# Side-chain swaps at the interface of a minibinder with MsrP

The site on MsrP, the catalytic subunit of protein-methionine-sulfoxide reductase, poses a mixed chemical problem. Aromatic side chains offer nonpolar surface to cover, loops present backbone groups that need hydrogen-bond partners, and several arginines add positive charge. A binder has to accommodate all of these within one fold.

Target sequence: MAVISRGFGARRRESTPELPPGQYLTEDFPVLSAGPTPNIHMSEWSFGIRNEVGEVVSWTWDQLHELPIEDVHTDIHCVTRWSKLGTSWRGVSLDTLFEEIDTAASFAMAHSYGGYTTNIPLDDLLGGQSWIAFEFEGEPLAPEHGGPARLIVPHLYFWKSAKWLRALTLMEEDAPGFWEQNGYNMHGDPWTEERYW

Starting minibinder, 77 residues: QLEFLRDPSFSFRDLVRLFHEMLDEYGPEMTQEDQQEILSIIYERYQAERAEEGEDDDDDEWDRELNGDDGEVNIQL

Modelled complex:
């Protein structure tokens, strides 16, 4: 057998799916939550954005679905070390929602039905980087995964992708949400391993 | 077994810190069920500490709508 090991030089590292530091692959979609799953009827579902001066824009379920809907194909990464590659979602881009929003704020607090919060820079929500998703893998989003709709911010650790999304409160200065008040990183970038502190 | 985490001397913040440390040291060996059990213990402590603090102090209609009733809080990862 001939050993072919010459002609190195400009050999590029071809992209194969790499995992962020400290992550392992899963074929599952783990559920990790505690407390009662919110029970929201579609006729009473709404999502709102309040800007830094108190002005609110809201959408009902029907109004959300009248907006352009996107197919999203992306990887997701959980701070508890699992990564799921090649996931498929359908939802509405936050860029579309923000067309109605007058703001100079740089940060948002995401609020779930049920009281969960997490803070996210607007630079991480806008520019084609985040969605309100209501379908996963061709099916309505399951309640345990945040149905009827959740935030998807796939480039940050998954706790930033708030389940049961209710609202965004826009803020000029950053402030910690639930986990961030308790030792989790304010930003949560998996590729720089921003898990804690 | 995980019963030592129910020691009342651990605050909510202590338990969150211990969870992170256990993930760092034993992550590949922890099952999903182990992680869920730890999160349930954390949740119980969180609720106990909120009950002691007297949670209800918001006057803003927006904040009131978003905070909900204390007994229905859900936490997620």
């Amino acid at each position: 057998m001939a050993v072919i090991s010459r002609g190195f030089g400009a050999r590029r590292r071809e992209s194969t799916p790499e995992l962020p530091p400290g992550q392992y692959l899963t074929e599952d979609f783990p559920v990790l939550s505690a407390g009662p799953t919110p029970n929201i009827h579609m006729s009473e579902w709404s999502f709102g954005i309040r800007n830094e001066v108190g002005e609110v824009v809201s959408w009902t379920w029907d109004q959300l679905h009248e907006l352009p809907i996107e197919d999203v194909h992306t990887d997701i990464h959980c701070v508890t070390r699992w990564s799921k590659l090649g996931t498929s979602w359908r939802g509405v881009s936050l860029d579309t929602l923000f067309e109605e929003i007058d703001t100079a704020a740089s940060f948002a607090m995401a609020h779930s039905y049920g009281g969960y919060t997490t803070n996210i820079p607007l630079d991480d929500l806008l520019g084609g980087q985040s969605w309100i998703a209501f379908e996963f893998e061709g099916e309505p989003l399951a309640p345990e995964h945040g149905g009827p709709a959740r935030l998807i911010v796939p480039h940050l650790y998954f706790w930033k992708s708030a389940k049961w999304l209710r609202a965004l409160t826009l803020m000029e200065e950053d402030a910690p949400g639930f986990w961030e008040q308790n030792g989790y990183n304010m930003h949560g970038d998996p590729w720089t391993e921003e898990r804690y502190w | 077994q995980l019963e030592f985490l129910r020691d009342p001397s651990f605050s909510f913040r202590d338990l969150v810190r211990l969870f992170h440390e256990m993930l760092d040291e034993y992550g590949p060996e922890m099952t999903q069920e182990d992680q869920q059990e730890i999160l349930s213990i954390i949740y119980e402590r969180y609720q106990a500490e909120r009950a002691e603090e007297g949670e209800d102090d918001d006057d803003d209609e927006w904040d009131r709508e978003l905070n909900g009733d204390d007994g229905e809080v859900n936490i997620q990862l």

All structures and binding effects here are model predictions, and experiments might show otherwise.

The binder meets the target through its second, third and fourth helices and its C-terminal tail. Each mutant is made from and compared with the reference, the best design so far, which is initially the starting sequence.

## 1. D24I

The D24I form of the binder is predicted to grip the target about as tightly as the reference. In helix 2, D24 forms a salt bridge with target R81. Isoleucine gives this up, but its backbone hydrogen-bonds to the same arginine, and binder P28 gains contact there too, which may compensate. The swap is not kept.

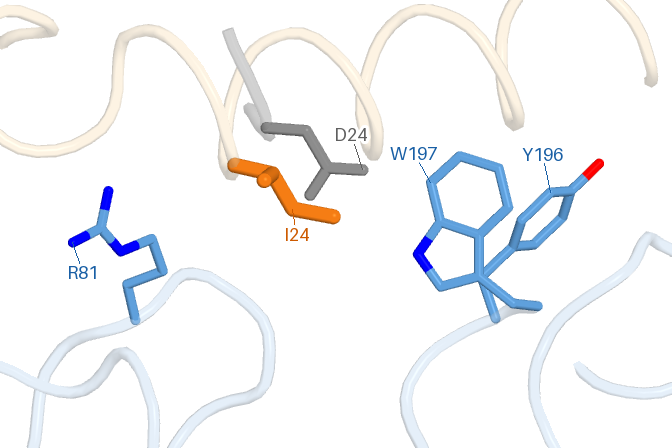
D24I near target R81, Y196 and W197, with the old side chain gray, the new one orange and target residues blue. Dashes in these pictures mark polar contacts in a single prediction; the text follows the consensus of the predictions, so the two can differ.

## 2. F12H+V16Y+Y46I

If F12H+V16Y+Y46I goes ahead, the reference is expected to remain the better binder. In helix 2, F12 lies against target F178 and N182, whereas histidine only hydrogen-bonds to N182. Tyrosine at binder position 16 keeps target W179 but trades Y184 for N182, and binder I46 still meets target F178. Poorer coverage of the aromatic surface is a plausible cause, though no swap is isolated.

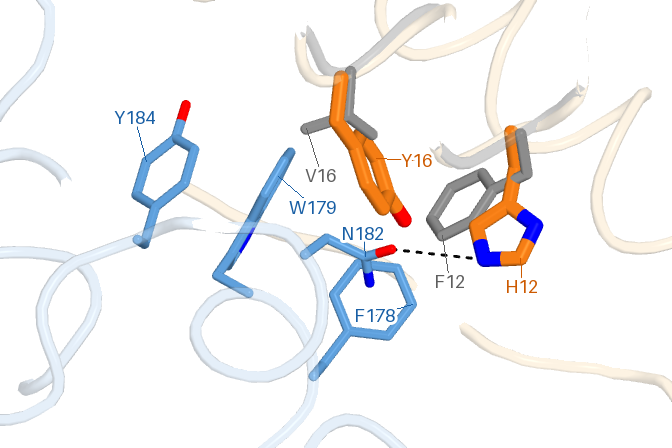
V16Y and F12H beside target F178, W179, N182 and Y184.

## 3. Y43M+L66Q+Q76L

For Y43M+L66Q+Q76L, the computed consequence is a loss in complex formation. Tail residue Q76 hydrogen-bonds to target S112, W179 and the K163 backbone while resting on Y116; leucine merely grazes W179. Binder Q66 has no lasting contact, and M43 retains target A34 but loses G35. Leucine cannot reproduce the glutamine's side-chain hydrogen bonds, making Q76L a likely contributor, although the effects cannot be separated.

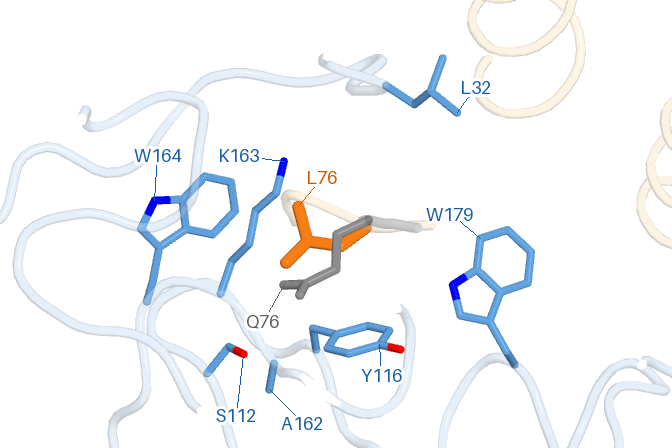
Q76L among target S112, Y116, K163 and W179.

## 4. L77I

With L77I, predicted affinity for the target is maintained. The binder's last residue keeps its backbone hydrogen bond with target L32 and its contact with W179, while its side chain exchanges target Y184 for L32. The two isomers appear to supply similar nonpolar surface, and the reference stands.

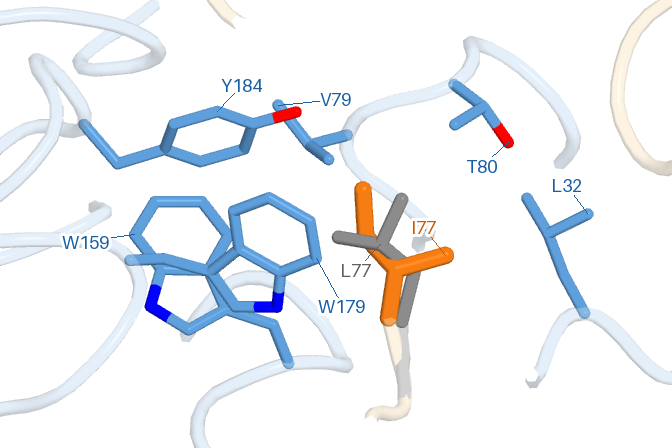
L77I with target L32, W179 and Y184.

## 5. D57E

D57E leaves the modelled interaction essentially undisturbed. This binder loop position makes no persistent contact with the target as either residue, and the swap preserves its charge. It is not carried forward.

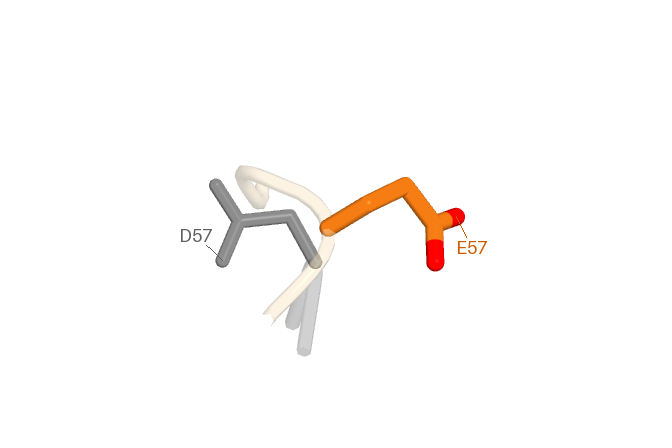
D57E, with no target residue close enough to be drawn.

## 6. R13Y+R17L+W62L

Following R13Y+R17L+W62L, the target is predicted to be bound about as well as by the reference. In helix 4, W62 covers target G48, R50, V56 and A167 and hydrogen-bonds to T169. Leucine loses nearly all of this, and the salt bridge from binder D60 to target R50 also goes. In helix 2, Y13 stays against target N182 without the arginine's bond to Q181, while L17 settles on target W197. Either gains offset losses or the helix 4 patch matters less than its extent suggests. The reference is unchanged.

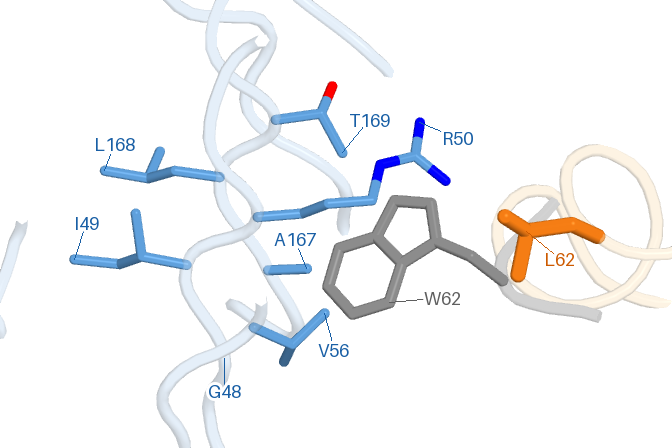
W62L facing target G48, R50, V56, A167 and T169.

## 7. Y46F+L66S+L77F

The Y46F+L66S+L77F form is computed to hold the target about as tightly as the reference, and is not kept. Binder F46 still meets target F178, so that contact needs no hydroxyl. Binder S66 gives up target H111, R166 and A167. In the tail, F77 adds packing against target L32, V79 and T80 but loses the backbone hydrogen bond to L32. These changes may cancel.

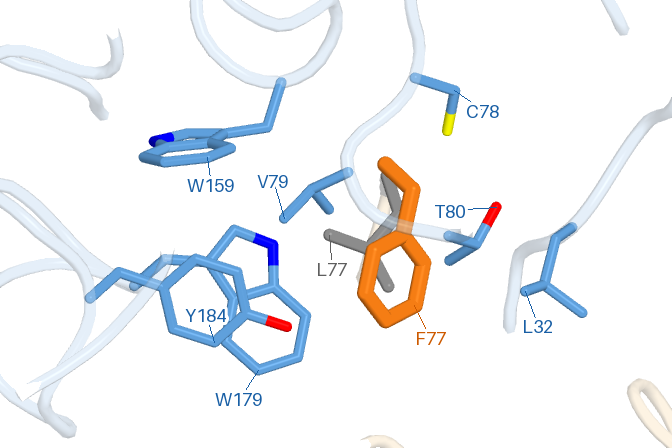
L77F among target L32, V79, T80, W179 and Y184.

## 8. V16W+L66W+L77Y

If V16W+L66W+L77Y is introduced, the reference is predicted to be the stronger binder. Tail residue Y77 keeps its backbone bond and adds a hydrogen bond to target Y184. However, binder W16 loses target Y184, and binder W66 exchanges target H111 for G48. Binder F12 also leaves target F178, and binder D60 loses its salt bridge. The larger rings may displace their neighbours together, but no single swap can be blamed.

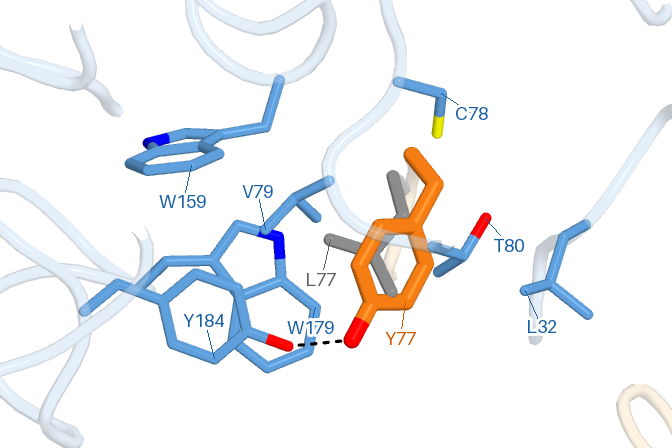
L77Y among target L32, C78, V79, T80, W179 and Y184.

## 9. F19P

The predicted consequence of F19P for complex formation is a loss. Binder F19 only brushes target T80 and Y184, so little direct contact is at stake. Proline, however, lacks the amide hydrogen that a helix uses and probably distorts helix 2. Consistent with this, binder F12 separates from target F178, while binder H20 picks up target V79 and T80.

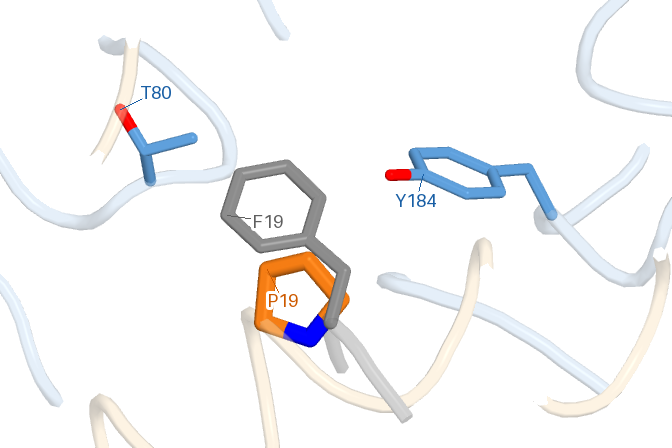
F19P near target T80 and Y184.

## 10. Q32F

With Q32F, predicted affinity for the target improves. In helix 3, Q32 touches target P30 and hydrogen-bonds to the V31 backbone. Phenylalanine forfeits that bond but spreads across target T26, D28, P30 and W82. Proline and tryptophan are good partners for an aromatic ring, and covering them probably outweighs the lost bond. This mutant becomes the reference.

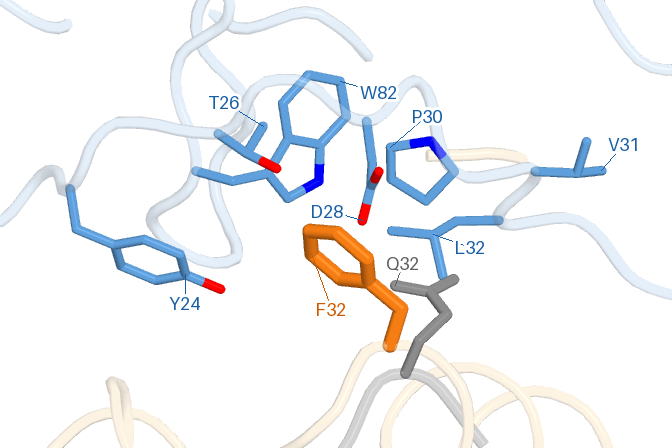
Q32F beside target T26, D28, P30, V31 and W82.

## 11. L23V+Y43H+V73I

Due to L23V+Y43H+V73I, the modelled interaction is reinforced. Binder V23 retains target T80, and binder H43 retains target A34 and G35. The clearest change is in the tail, where V73 hardly reaches the target but I73 lies against target G115, Y116 and F178. Binder D24 also gains a salt bridge with target R195. The added nonpolar packing is an attractive explanation, but credit belongs to the set, and all three swaps join Q32F in the reference.

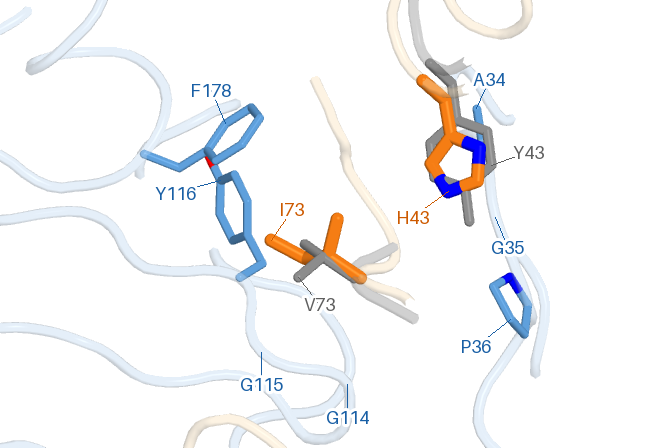
V73I and Y43H with target A34, G35, G115, Y116 and F178.

## 12. F32R

Following F32R, the target is expected to be bound less well than by the reference. Arginine hydrogen-bonds to target Y24 and T26, pairs with D28 and still touches P30, but loses W82. Its polar bonds must compete with water and apparently do not repay the loss of the ring's packing. Binder F32 stays.

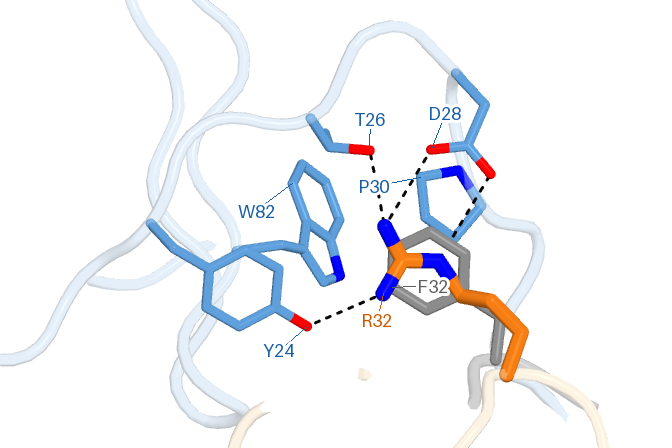
F32R beside target Y24, T26, D28, P30 and W82.

## 13. H20V

The H20V form is predicted to grip the target about as firmly as the reference. Both side chains at this helix 2 position rest on target Y184 and Y196, suggesting that the contact depends on packing more than on the histidine's polar atoms. The swap is not adopted.

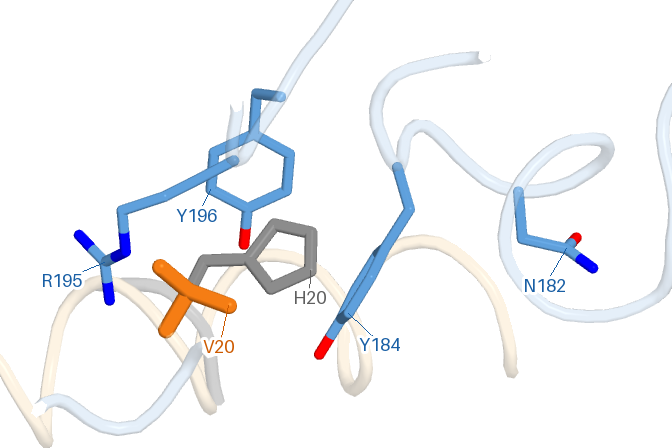
H20V near target Y184 and Y196.

## 14. D63N

If D63N goes ahead, the reference is roughly matched in computed binding. In helix 4, D63 only skims target R50, and asparagine makes no lasting contact. The charge seems to contribute little, and the reference is retained.

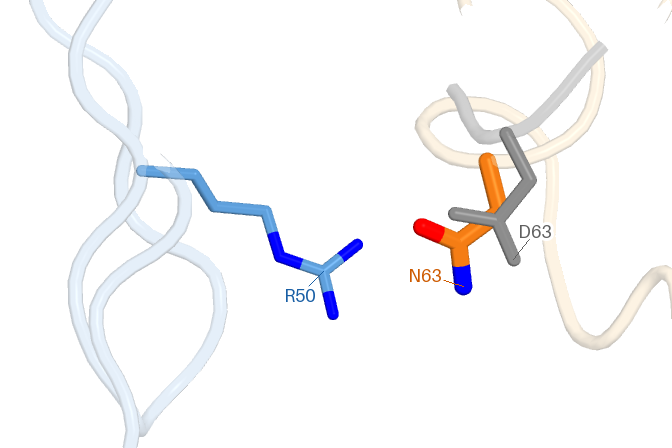
D63N near target R50.

## 15. P28E+D63N+I75M

P28E+D63N+I75M makes no clear difference to predicted complex formation. Binder E28 touches target Y24 as the loop proline does, and binder N63 again stays clear. In the tail, M75 loses packing against target A34 but keeps its backbone bond to that residue and its contacts with target F178 and W179. Methionine appears to be an adequate nonpolar substitute, but the set is not carried forward.

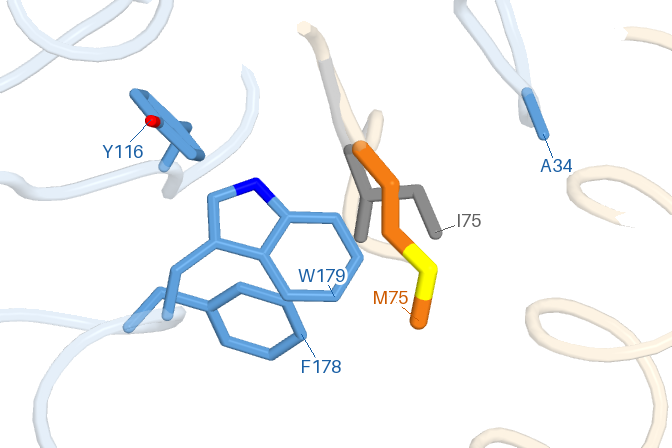
I75M with target A34, Y116, F178 and W179.

## The final design and what MsrP wants from a binder

The best design is mutant 11, which carries L23V+Q32F+Y43H+V73I relative to the start. It is predicted to bind better than the starting design, and its interface is modelled with confidence.

Final sequence: QLEFLRDPSFSFRDLVRLFHEMVDEYGPEMTFEDQQEILSIIHERYQAERAEEGEDDDDDEWDRELNGDDGEINIQL

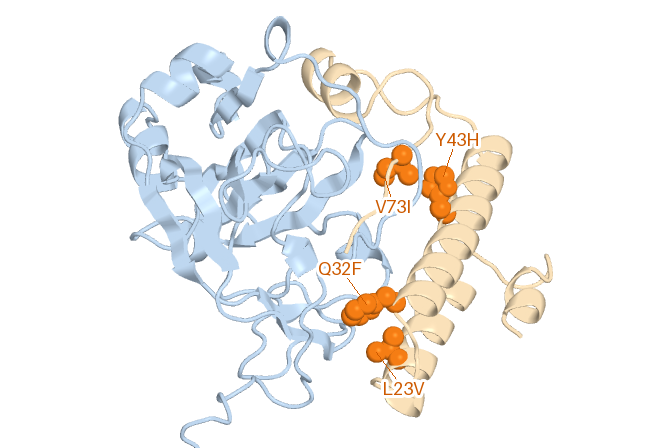
The whole final complex, with the target pale blue, the binder pale orange and side chains that differ from the start as orange spheres.

The predictions favor an aromatic ring at binder position 32, against target P30 and W82. This is the best-isolated preference, since phenylalanine outperforms both glutamine and arginine in single swaps. They also favor I73 against target Y116 and F178, at least alongside binder V23 and H43.

The rest of the binder's tail combines backbone pairing with side-chain packing. N74, I75 and L77 hydrogen-bond to the target backbone, and nonpolar side chains at 75 and 77 cover target W179, with some latitude in shape. Binder Q76 supplies a polar network that appears worth preserving.

In helix 2, the predictions favor keeping F12 and a compact V16 against target F178, W179 and Y184. Every mutant that loses the contact between binder position 12 and target F178 fares worse, although none changes that contact alone. Binder positions 20, 24, 57 and 63 tolerate the single swaps tried, and smaller residues at 62 and 66 are tolerated in combination with other swaps. The predictions argue against proline at 19, arginine at 32 and, less certainly, bulky rings at 16 or leucine at 76.